# Editing an antibody against the RNA-binding domain of Rho

An arginine on a loop of the target sits where both antibody chains meet it, held by a salt bridge, a hydrogen bond and nonpolar packing. The target is the RNA-binding domain of transcription termination factor Rho 1 from Ehrlichia chaffeensis, and the binder is an antibody Fv. All structures and binding changes here are computed by a model that scores each variant's interface, not measured.

Target sequence: AAIGGGVVEILSDGFGFLRSPEANYAASGDDVYISAGQIKKFNLRTGDIVSGEIRAPSEKERYFTLVKAHSINFTD

Starting Fv: VH: QVQLQQWGAGLLKPSETLSLTCAVYGGSVSSASLSWIRQPPGKGLEWIGEITRSGRLLYNPSLKSRVTMSVDTSKNQFSLKVSSVTAADTAVYFCAREKRRRTLTVVWGKGTTVTVSS VL: QSVLTQPPSASGTPGQRVSISCSGSSSNGDGLLVWWYQQLPGTAPKLLIFDNNKRPSGVPDRFSGSKSGTSASLAISGLRSEDEADYYCAAIDIDDTDLVFGTGTKVTVL

In silico complex, binder last:
Amino acid sequence: AAIGGGVVEILSDGFGFLRSPEANYAASGDDVYISAGQIKKFNLRTGDIVSGEIRAPSEKERYFTLVKAHSINFTD
Amino acid sequence: QVQLQQWGAGLLKPSETLSLTCAVYGGSVSSASLSWIRQPPGKGLEWIGEITRSGRLLYNPSLKSRVTMSVDTSKNQFSLKVSSVTAADTAVYFCAREKRRRTLTVVWGKGTTVTVSS
Amino acid sequence: QSVLTQPPSASGTPGQRVSISCSGSSSNGDGLLVWWYQQLPGTAPKLLIFDNNKRPSGVPDRFSGSKSGTSASLAISGLRSEDEADYYCAAIDIDDTDLVFGTGTKVTVL
């Protein structure tokens, strides 16, 4: 499984991204989408630092997606 | 400040291949999103495609069969080719570079006018 | 989703507020990202708004963006003669690789 991470930014519609100003996390190289459901589940806030399992976009998807958070602000 | 300089042949005959190049100054083609956009005379903007930060190629589906984009990191340039041109490809063509740091920075080239004659 | 509809024109006098709508026919409004561009005559477009409602550095706060479902809006408060331009929305659905520009709005300052 691919590992990614970054800093959470939640948009006004309730979904968000893991932002990485450098392409320095694992396999993605691009920002990682976080669903509104995952944000609620893990009580994520803008500014949180997250690492976890990501999946690659399908042919019809633009972004990698966070599938499992392993750490939030360096804690499990 | 990042600046883009773009060039290419401005007059083509039908069936020829359009080839445009965009050079990046004051920044890098690496770790940036690189785009091509066109605007037919008197009409709106049309997205052609994007080379993502990680190098993935995304194309406008209506143009995908005729469009190729590429990056030359050694020259700090990126390029567009459009094959089998017709009069419908007459437009001003823009390159653009997007870099996200703490906020978003977007820079556009000045445009290249391309005319497809008969 | 392949079409973003904008009114073809909008107008106001100096100091007024002008709003421009951008609406899509997309079946998925959740996950839509919207940008707004200003194009002065004879020039390349300039980014005004990204990620629905954020302003890049150097864009005055009299430009604001908002989004609700599949509909987005650009507002220009304190309208100035220099705001006379064409304005385009653009959107990406996260479930789609395409970026689509809106049909464009000519803003006239009376």

That arginine is R62. The site also offers an aromatic patch (F15, F17, Y33, Y63) and charged residues including E9, R19, D30 and D31.

Numbering is sequential along each chain. Antibody residues are labelled heavy-chain or light-chain, and unlabelled residues are the target's. Each variant is compared with the parent, the best design so far.

## What do heavy-chain R53Q and light-chain N53D do?

Prediction: The variant is a slightly better predicted binder and becomes the parent.

In CDR-H2, glutamine gives up arginine's salt bridge with D31 but keeps a hydrogen bond to the G29 backbone. In CDR-L2, aspartate hydrogen-bonds to S12, which asparagine only grazed. A carboxylate suits a hydroxyl partner, though either edit could explain the gain.

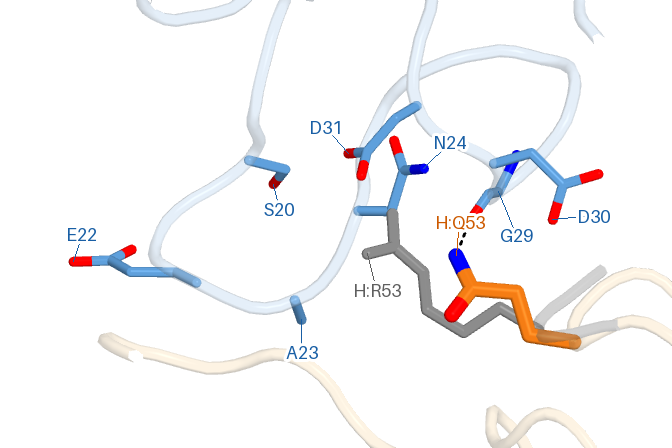
Heavy-chain R53Q near G29, D30 and D31, with the old side chain gray, the new one orange and target residues blue. These views use one predicted model apiece and draw its polar contacts as dashes; only those that persist from model to model count as bonds in the text.

## How does light-chain T97P fare?

Prediction: It is slightly superior by the score and is carried forward.

Like threonine, this CDR-L3 proline rests against K60 and E61 and bonds to R62 through its backbone. Light-chain I94 gains a backbone hydrogen bond with R62, so proline may help by shaping the loop.

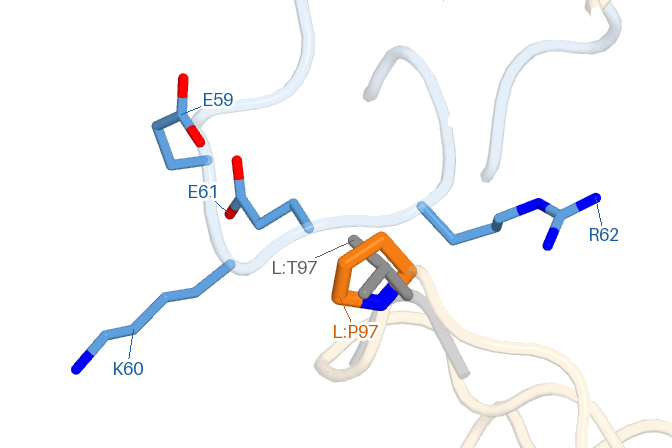
Light-chain T97P beside K60, E61 and R62.

## What follows from light-chain G29S, G31L and I94L?

Prediction: This is a better predicted binder, and the new parent.

Neither new CDR-L1 residue holds a target contact. The CDR-L3 leucine keeps isoleucine's packing with Y33 but loses Y63 and R62. The benefit may be indirect, since light-chain L32 now meets F15, light-chain D51 meets L11 and light-chain P97 packs against R62.

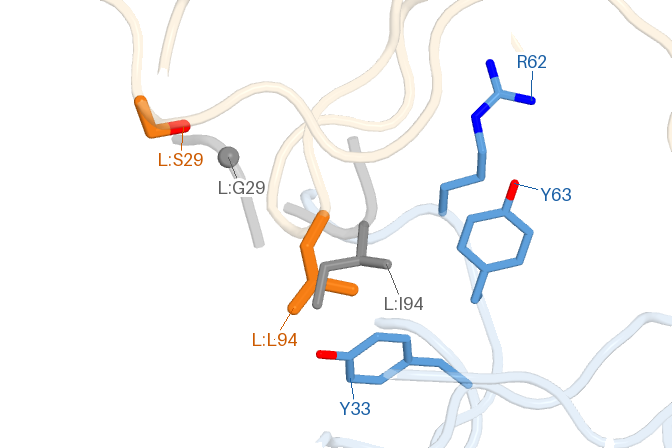
Light-chain I94L and G29S, shown with Y33, R62 and Y63.

## What about heavy-chain K99N and R100Y with light-chain D53N?

Prediction: The variant is far inferior by the score, so the parent stays.

In CDR-H3, arginine lay against R19 and paired with D31, whereas tyrosine settles on A26 and A27. The light-chain edit removes the S12 hydrogen bond. Heavy-chain position 99 has no lasting contact either way but could affect loop shape, leaving the cause unresolved.

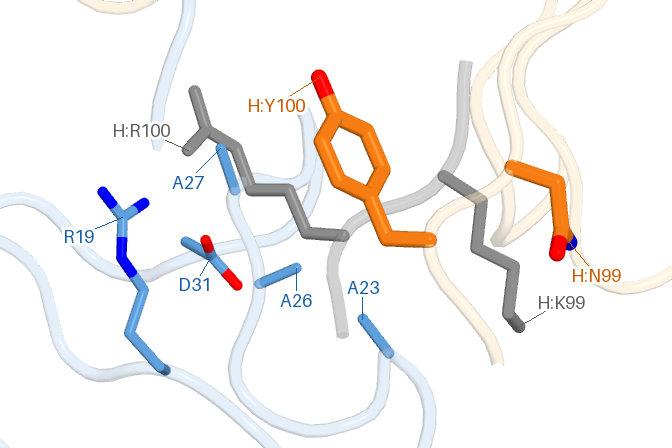
Heavy-chain R100Y and K99N with R19, A26, A27 and D31.

## What changes with heavy-chain A32G and E98T?

Prediction: The variant is about level by the score and is not kept.

These positions, in CDR-H1 and CDR-H3, make no stable contact with the target before or after editing.

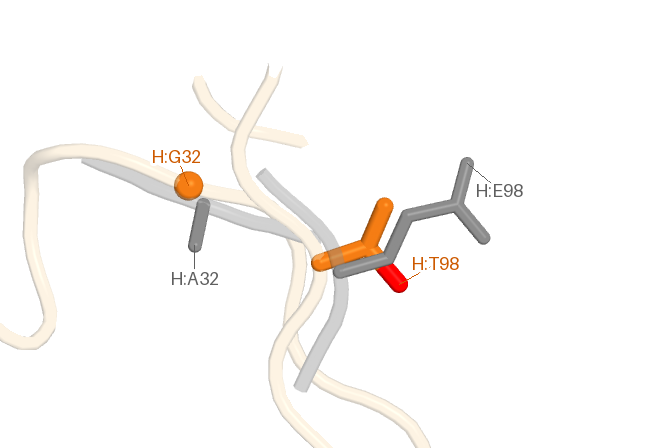
Heavy-chain A32G and E98T, with no target residue near enough to draw.

## How do heavy-chain E50Y and light-chain L32F fare?

Prediction: The result is a poorer predicted binder and is set aside.

Tyrosine replaces the CDR-H2 salt bridge to R62 with packing alone. Phenylalanine adds F17 and Y33 to leucine's partners, while heavy-chain R100 switches from D31 to E9. Disturbed charge pairing may outweigh the broader aromatic contact.

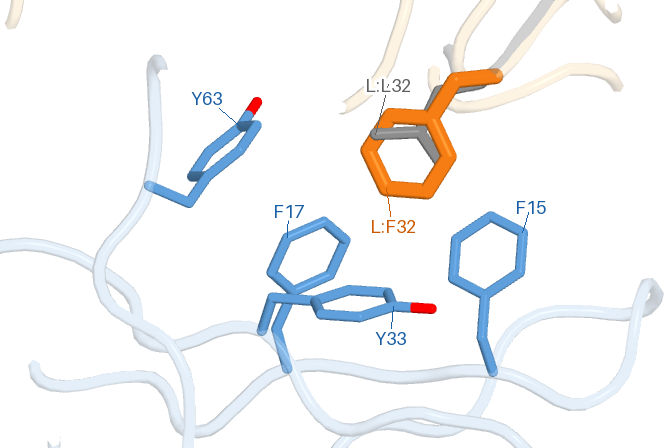
Light-chain L32F among F15, F17, Y33 and Y63.

## What do heavy-chain R100K and light-chain D53N and L99Y do?

Prediction: This combination is inferior by the score and is dropped.

Lysine remains near the positive R19 but lacks arginine's packing there and its D31 salt bridge. The S12 hydrogen bond also goes, and either loss could matter. Light-chain position 99 only brushes R62 with either side chain.

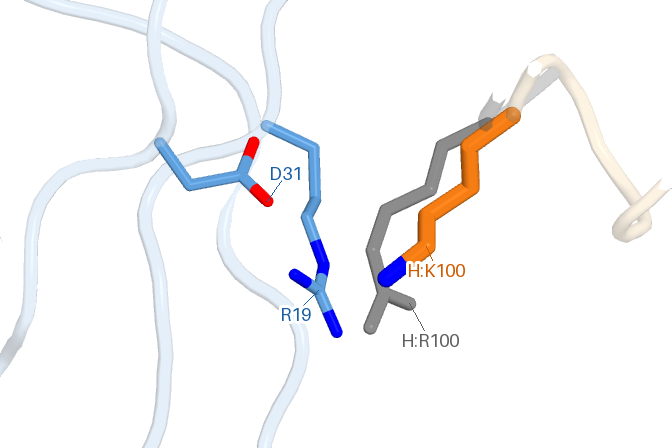
Heavy-chain R100K with R19 and D31.

## What comes of heavy-chain S54F?

Prediction: It is a comparable predicted binder, and the parent stands.

Phenylalanine trades serine's side-chain hydrogen bond to D30 for packing against S28, D30 and F64. Neighbouring hydrogen bonds rearrange too, and the gains and losses appear to cancel.

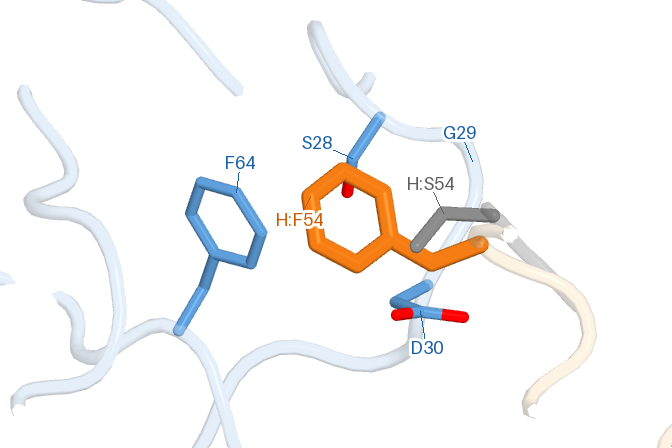
Heavy-chain S54F near S28, D30 and F64.

## What about light-chain D51N, D53N and I92T?

Prediction: The variant is a far poorer predicted binder and is discarded.

Neutralising the CDR-L2 aspartates removes the R19 salt bridge, L11 packing and S12 hydrogen bond, and the antibody shifts on the target. Threonine keeps isoleucine's packing and adds a hydrogen bond to Y63, making the CDR-L2 losses the likelier cause.

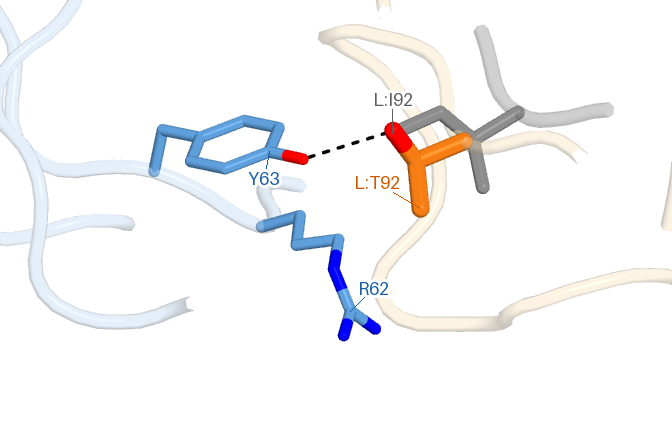
Light-chain I92T beside R62 and Y63.

## What follows from heavy-chain R56E with light-chain L94N and P97H?

Prediction: By the score it is far inferior, and no edit is kept.

The arginine lay on P57 and bonded to the backbone of S58, E61 and R62. Glutamate cannot donate such bonds and brings negative charge near D30. Asparagine also loses leucine's contact with Y33. Histidine's added bonds along E59 to E61 apparently cannot compensate.

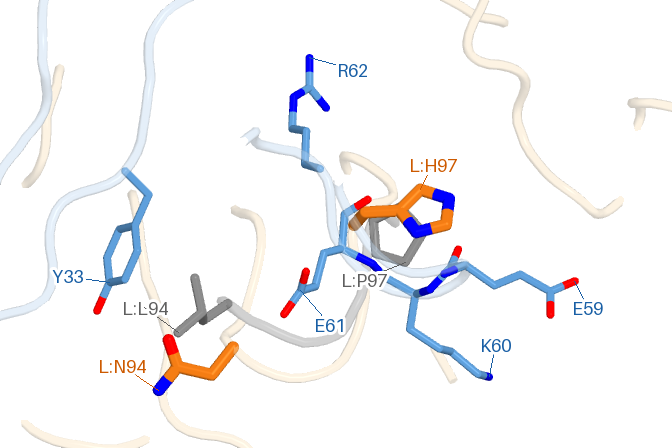
Light-chain P97H and L94N with Y33 and E59 to R62.

## How do light-chain D93Y and D96S fare?

Prediction: The pair is slightly superior by the score and joins the parent.

Serine preserves the backbone hydrogen bond with K60, and light-chain position 93 still lacks a consistent partner. Some packing with Y33 and Y63 is lost nearby, so the contacts do not explain the gain.

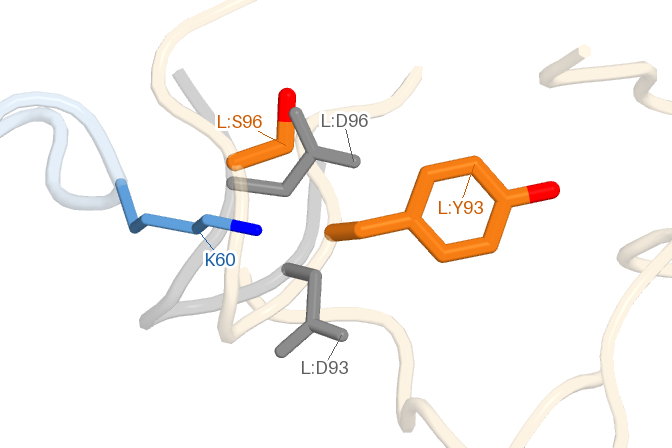
Light-chain D96S and D93Y, shown with K60.

## What changes with light-chain I92T, P97S and L99F?

Prediction: This variant is a slightly better predicted binder and takes over as parent.

Threonine keeps the R62 contact and adds packing and a hydrogen bond with Y63, a plausible fit for a small side chain bearing both methyl and hydroxyl groups. Serine exchanges proline's packing for a backbone bond with K60, while phenylalanine only skims R62. No single edit can be credited.

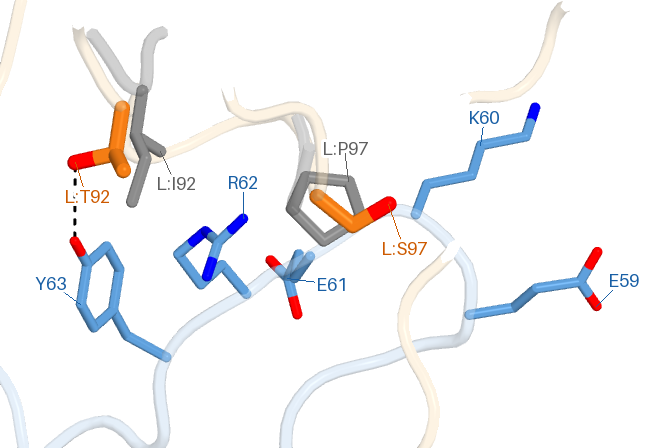
Light-chain P97S and I92T near K60, R62 and Y63.

## What do light-chain N52V and T92Y do?

Prediction: They give a much poorer predicted binder and are left behind.

Tyrosine hydrogen-bonds to R62 but abandons Y63, and heavy-chain T52 and S54 lose their bonds to D30. The bulky ring may disturb the fit across both chains. Valine loses only marginal contacts, though it could contribute.

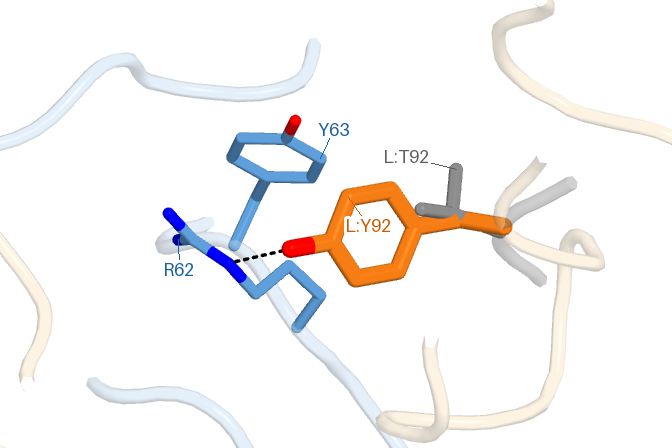
Light-chain T92Y with R62 and Y63.

## What comes of light-chain D53N, D95S and S96G?

Prediction: The variant is slightly inferior by the score, so the parent remains.

Glycine keeps the backbone bond with K60 and adds one with R62, while light-chain position 95 stays peripheral. Losing the S12 hydrogen bond, or light-chain L33's contact with F15, may account for the dip.

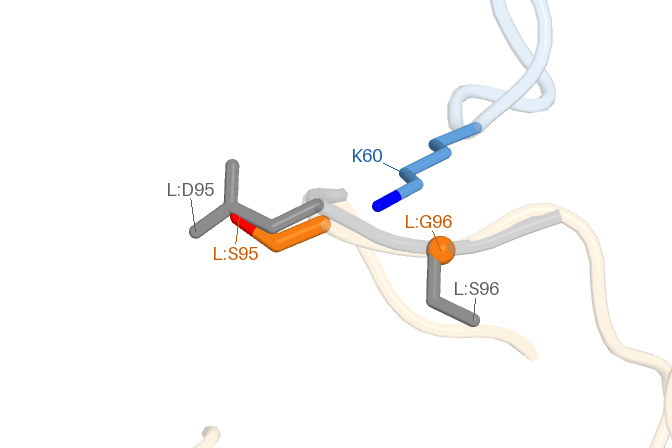
Light-chain S96G and D95S near K60.

## What about heavy-chain Q53Y with light-chain D51Q and S97E?

Prediction: The score is essentially unchanged, and the edits are not adopted.

Glutamine replaces the R19 salt bridge with hydrogen bonds to R19 and E9, suggesting that a neutral residue can serve if it reaches them. Glutamate retains serine's backbone bonds, and tyrosine's backbone bonds to D30.

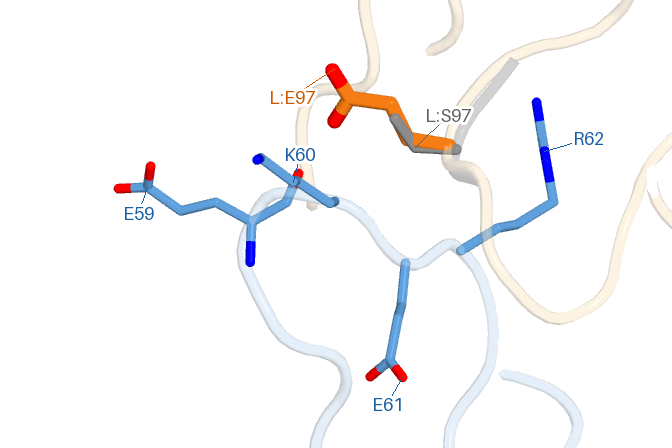
Light-chain S97E beside K60, E61 and R62.

## How do heavy-chain R101H and light-chain L33F and Y93M fare?

Prediction: The variant is far inferior by the score and goes no further.

In the parent, heavy-chain R101 pairs with E22 and light-chain L33 nestles against F15 and F17. The variant cannot be placed reliably on the target, so a lost salt bridge or a crowded aromatic patch is only a guess.

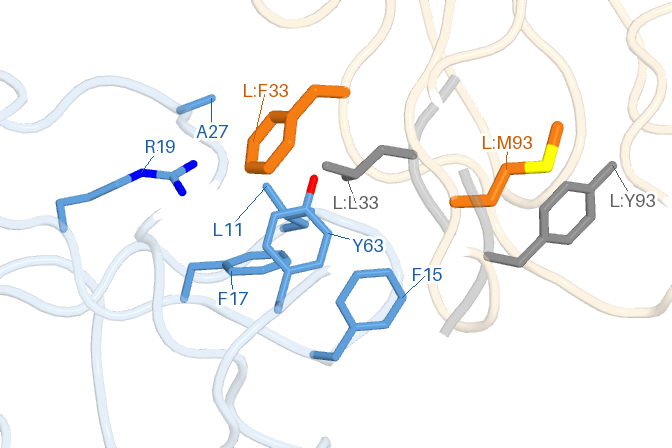
Light-chain L33F and Y93M, shown with F15, F17 and Y63.

## What follows from heavy-chain R100Y and light-chain S97P?

Prediction: This is an equivalent predicted binder, and the parent is retained.

Tyrosine loses the D31 salt bridge but this time stays against R19, hinting that the packing matters more than the charge. Proline touches K60 in place of serine's hydrogen bond and keeps the backbone bond to R62.

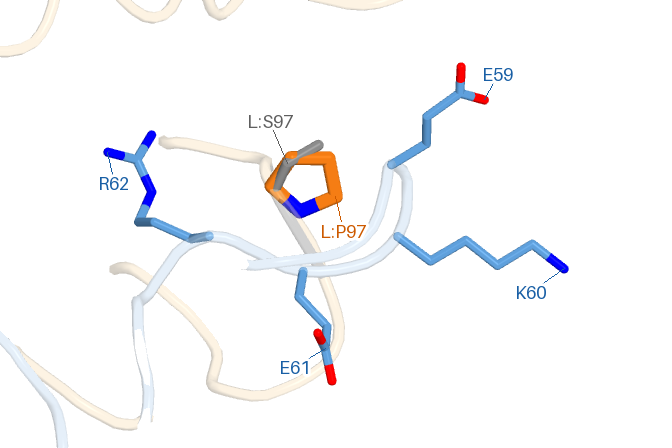
Light-chain S97P beside K60, E61 and R62.

## What this target wants from a binder

The best design is the variant that added light-chain I92T, P97S and L99F. It is a far better predicted binder than the start, with a confidently modelled interface. Overall it carries heavy-chain R53Q and light-chain G29S, G31L, N53D, I92T, D93Y, I94L, D96S, T97S and L99F.

Final Fv: VH: QVQLQQWGAGLLKPSETLSLTCAVYGGSVSSASLSWIRQPPGKGLEWIGEITQSGRLLYNPSLKSRVTMSVDTSKNQFSLKVSSVTAADTAVYFCAREKRRRTLTVVWGKGTTVTVSS VL: QSVLTQPPSASGTPGQRVSISCSGSSSNSDLLLVWWYQQLPGTAPKLLIFDNDKRPSGVPDRFSGSKSGTSASLAISGLRSEDEADYYCAATYLDSSDFVFGTGTKVTVL

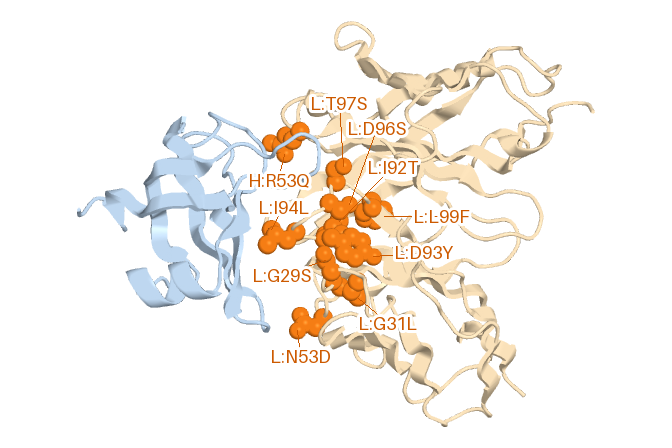
The final complex, with the target pale blue, the binder pale orange and side chains that differ from the start as orange spheres.

Most edits came in groups, so preferences at single positions are inferences. Around R62, the predictions favor an acid at heavy-chain 50, an arginine at heavy-chain 56 to bond with the target backbone, and a compact residue such as threonine at light-chain 92. Light-chain 96 and 97 work largely through their backbones and tolerate several side chains.

For the aromatic patch, they favor leucines at light-chain 32, 33 and 94. Elsewhere they favor aspartate at light-chain 53 for S12, a polar residue at light-chain 51 that reaches R19, and a side chain at heavy-chain 100 that packs against R19. Small hydroxyl residues at heavy-chain 52 and 54 hold D30, although the latter position also accepts phenylalanine.

The predictions disfavor combinations that remove R62's acidic partner, put an acid at heavy-chain 56 near D30, let go of R19, or place aromatic rings at light-chain 32, 33 or 92.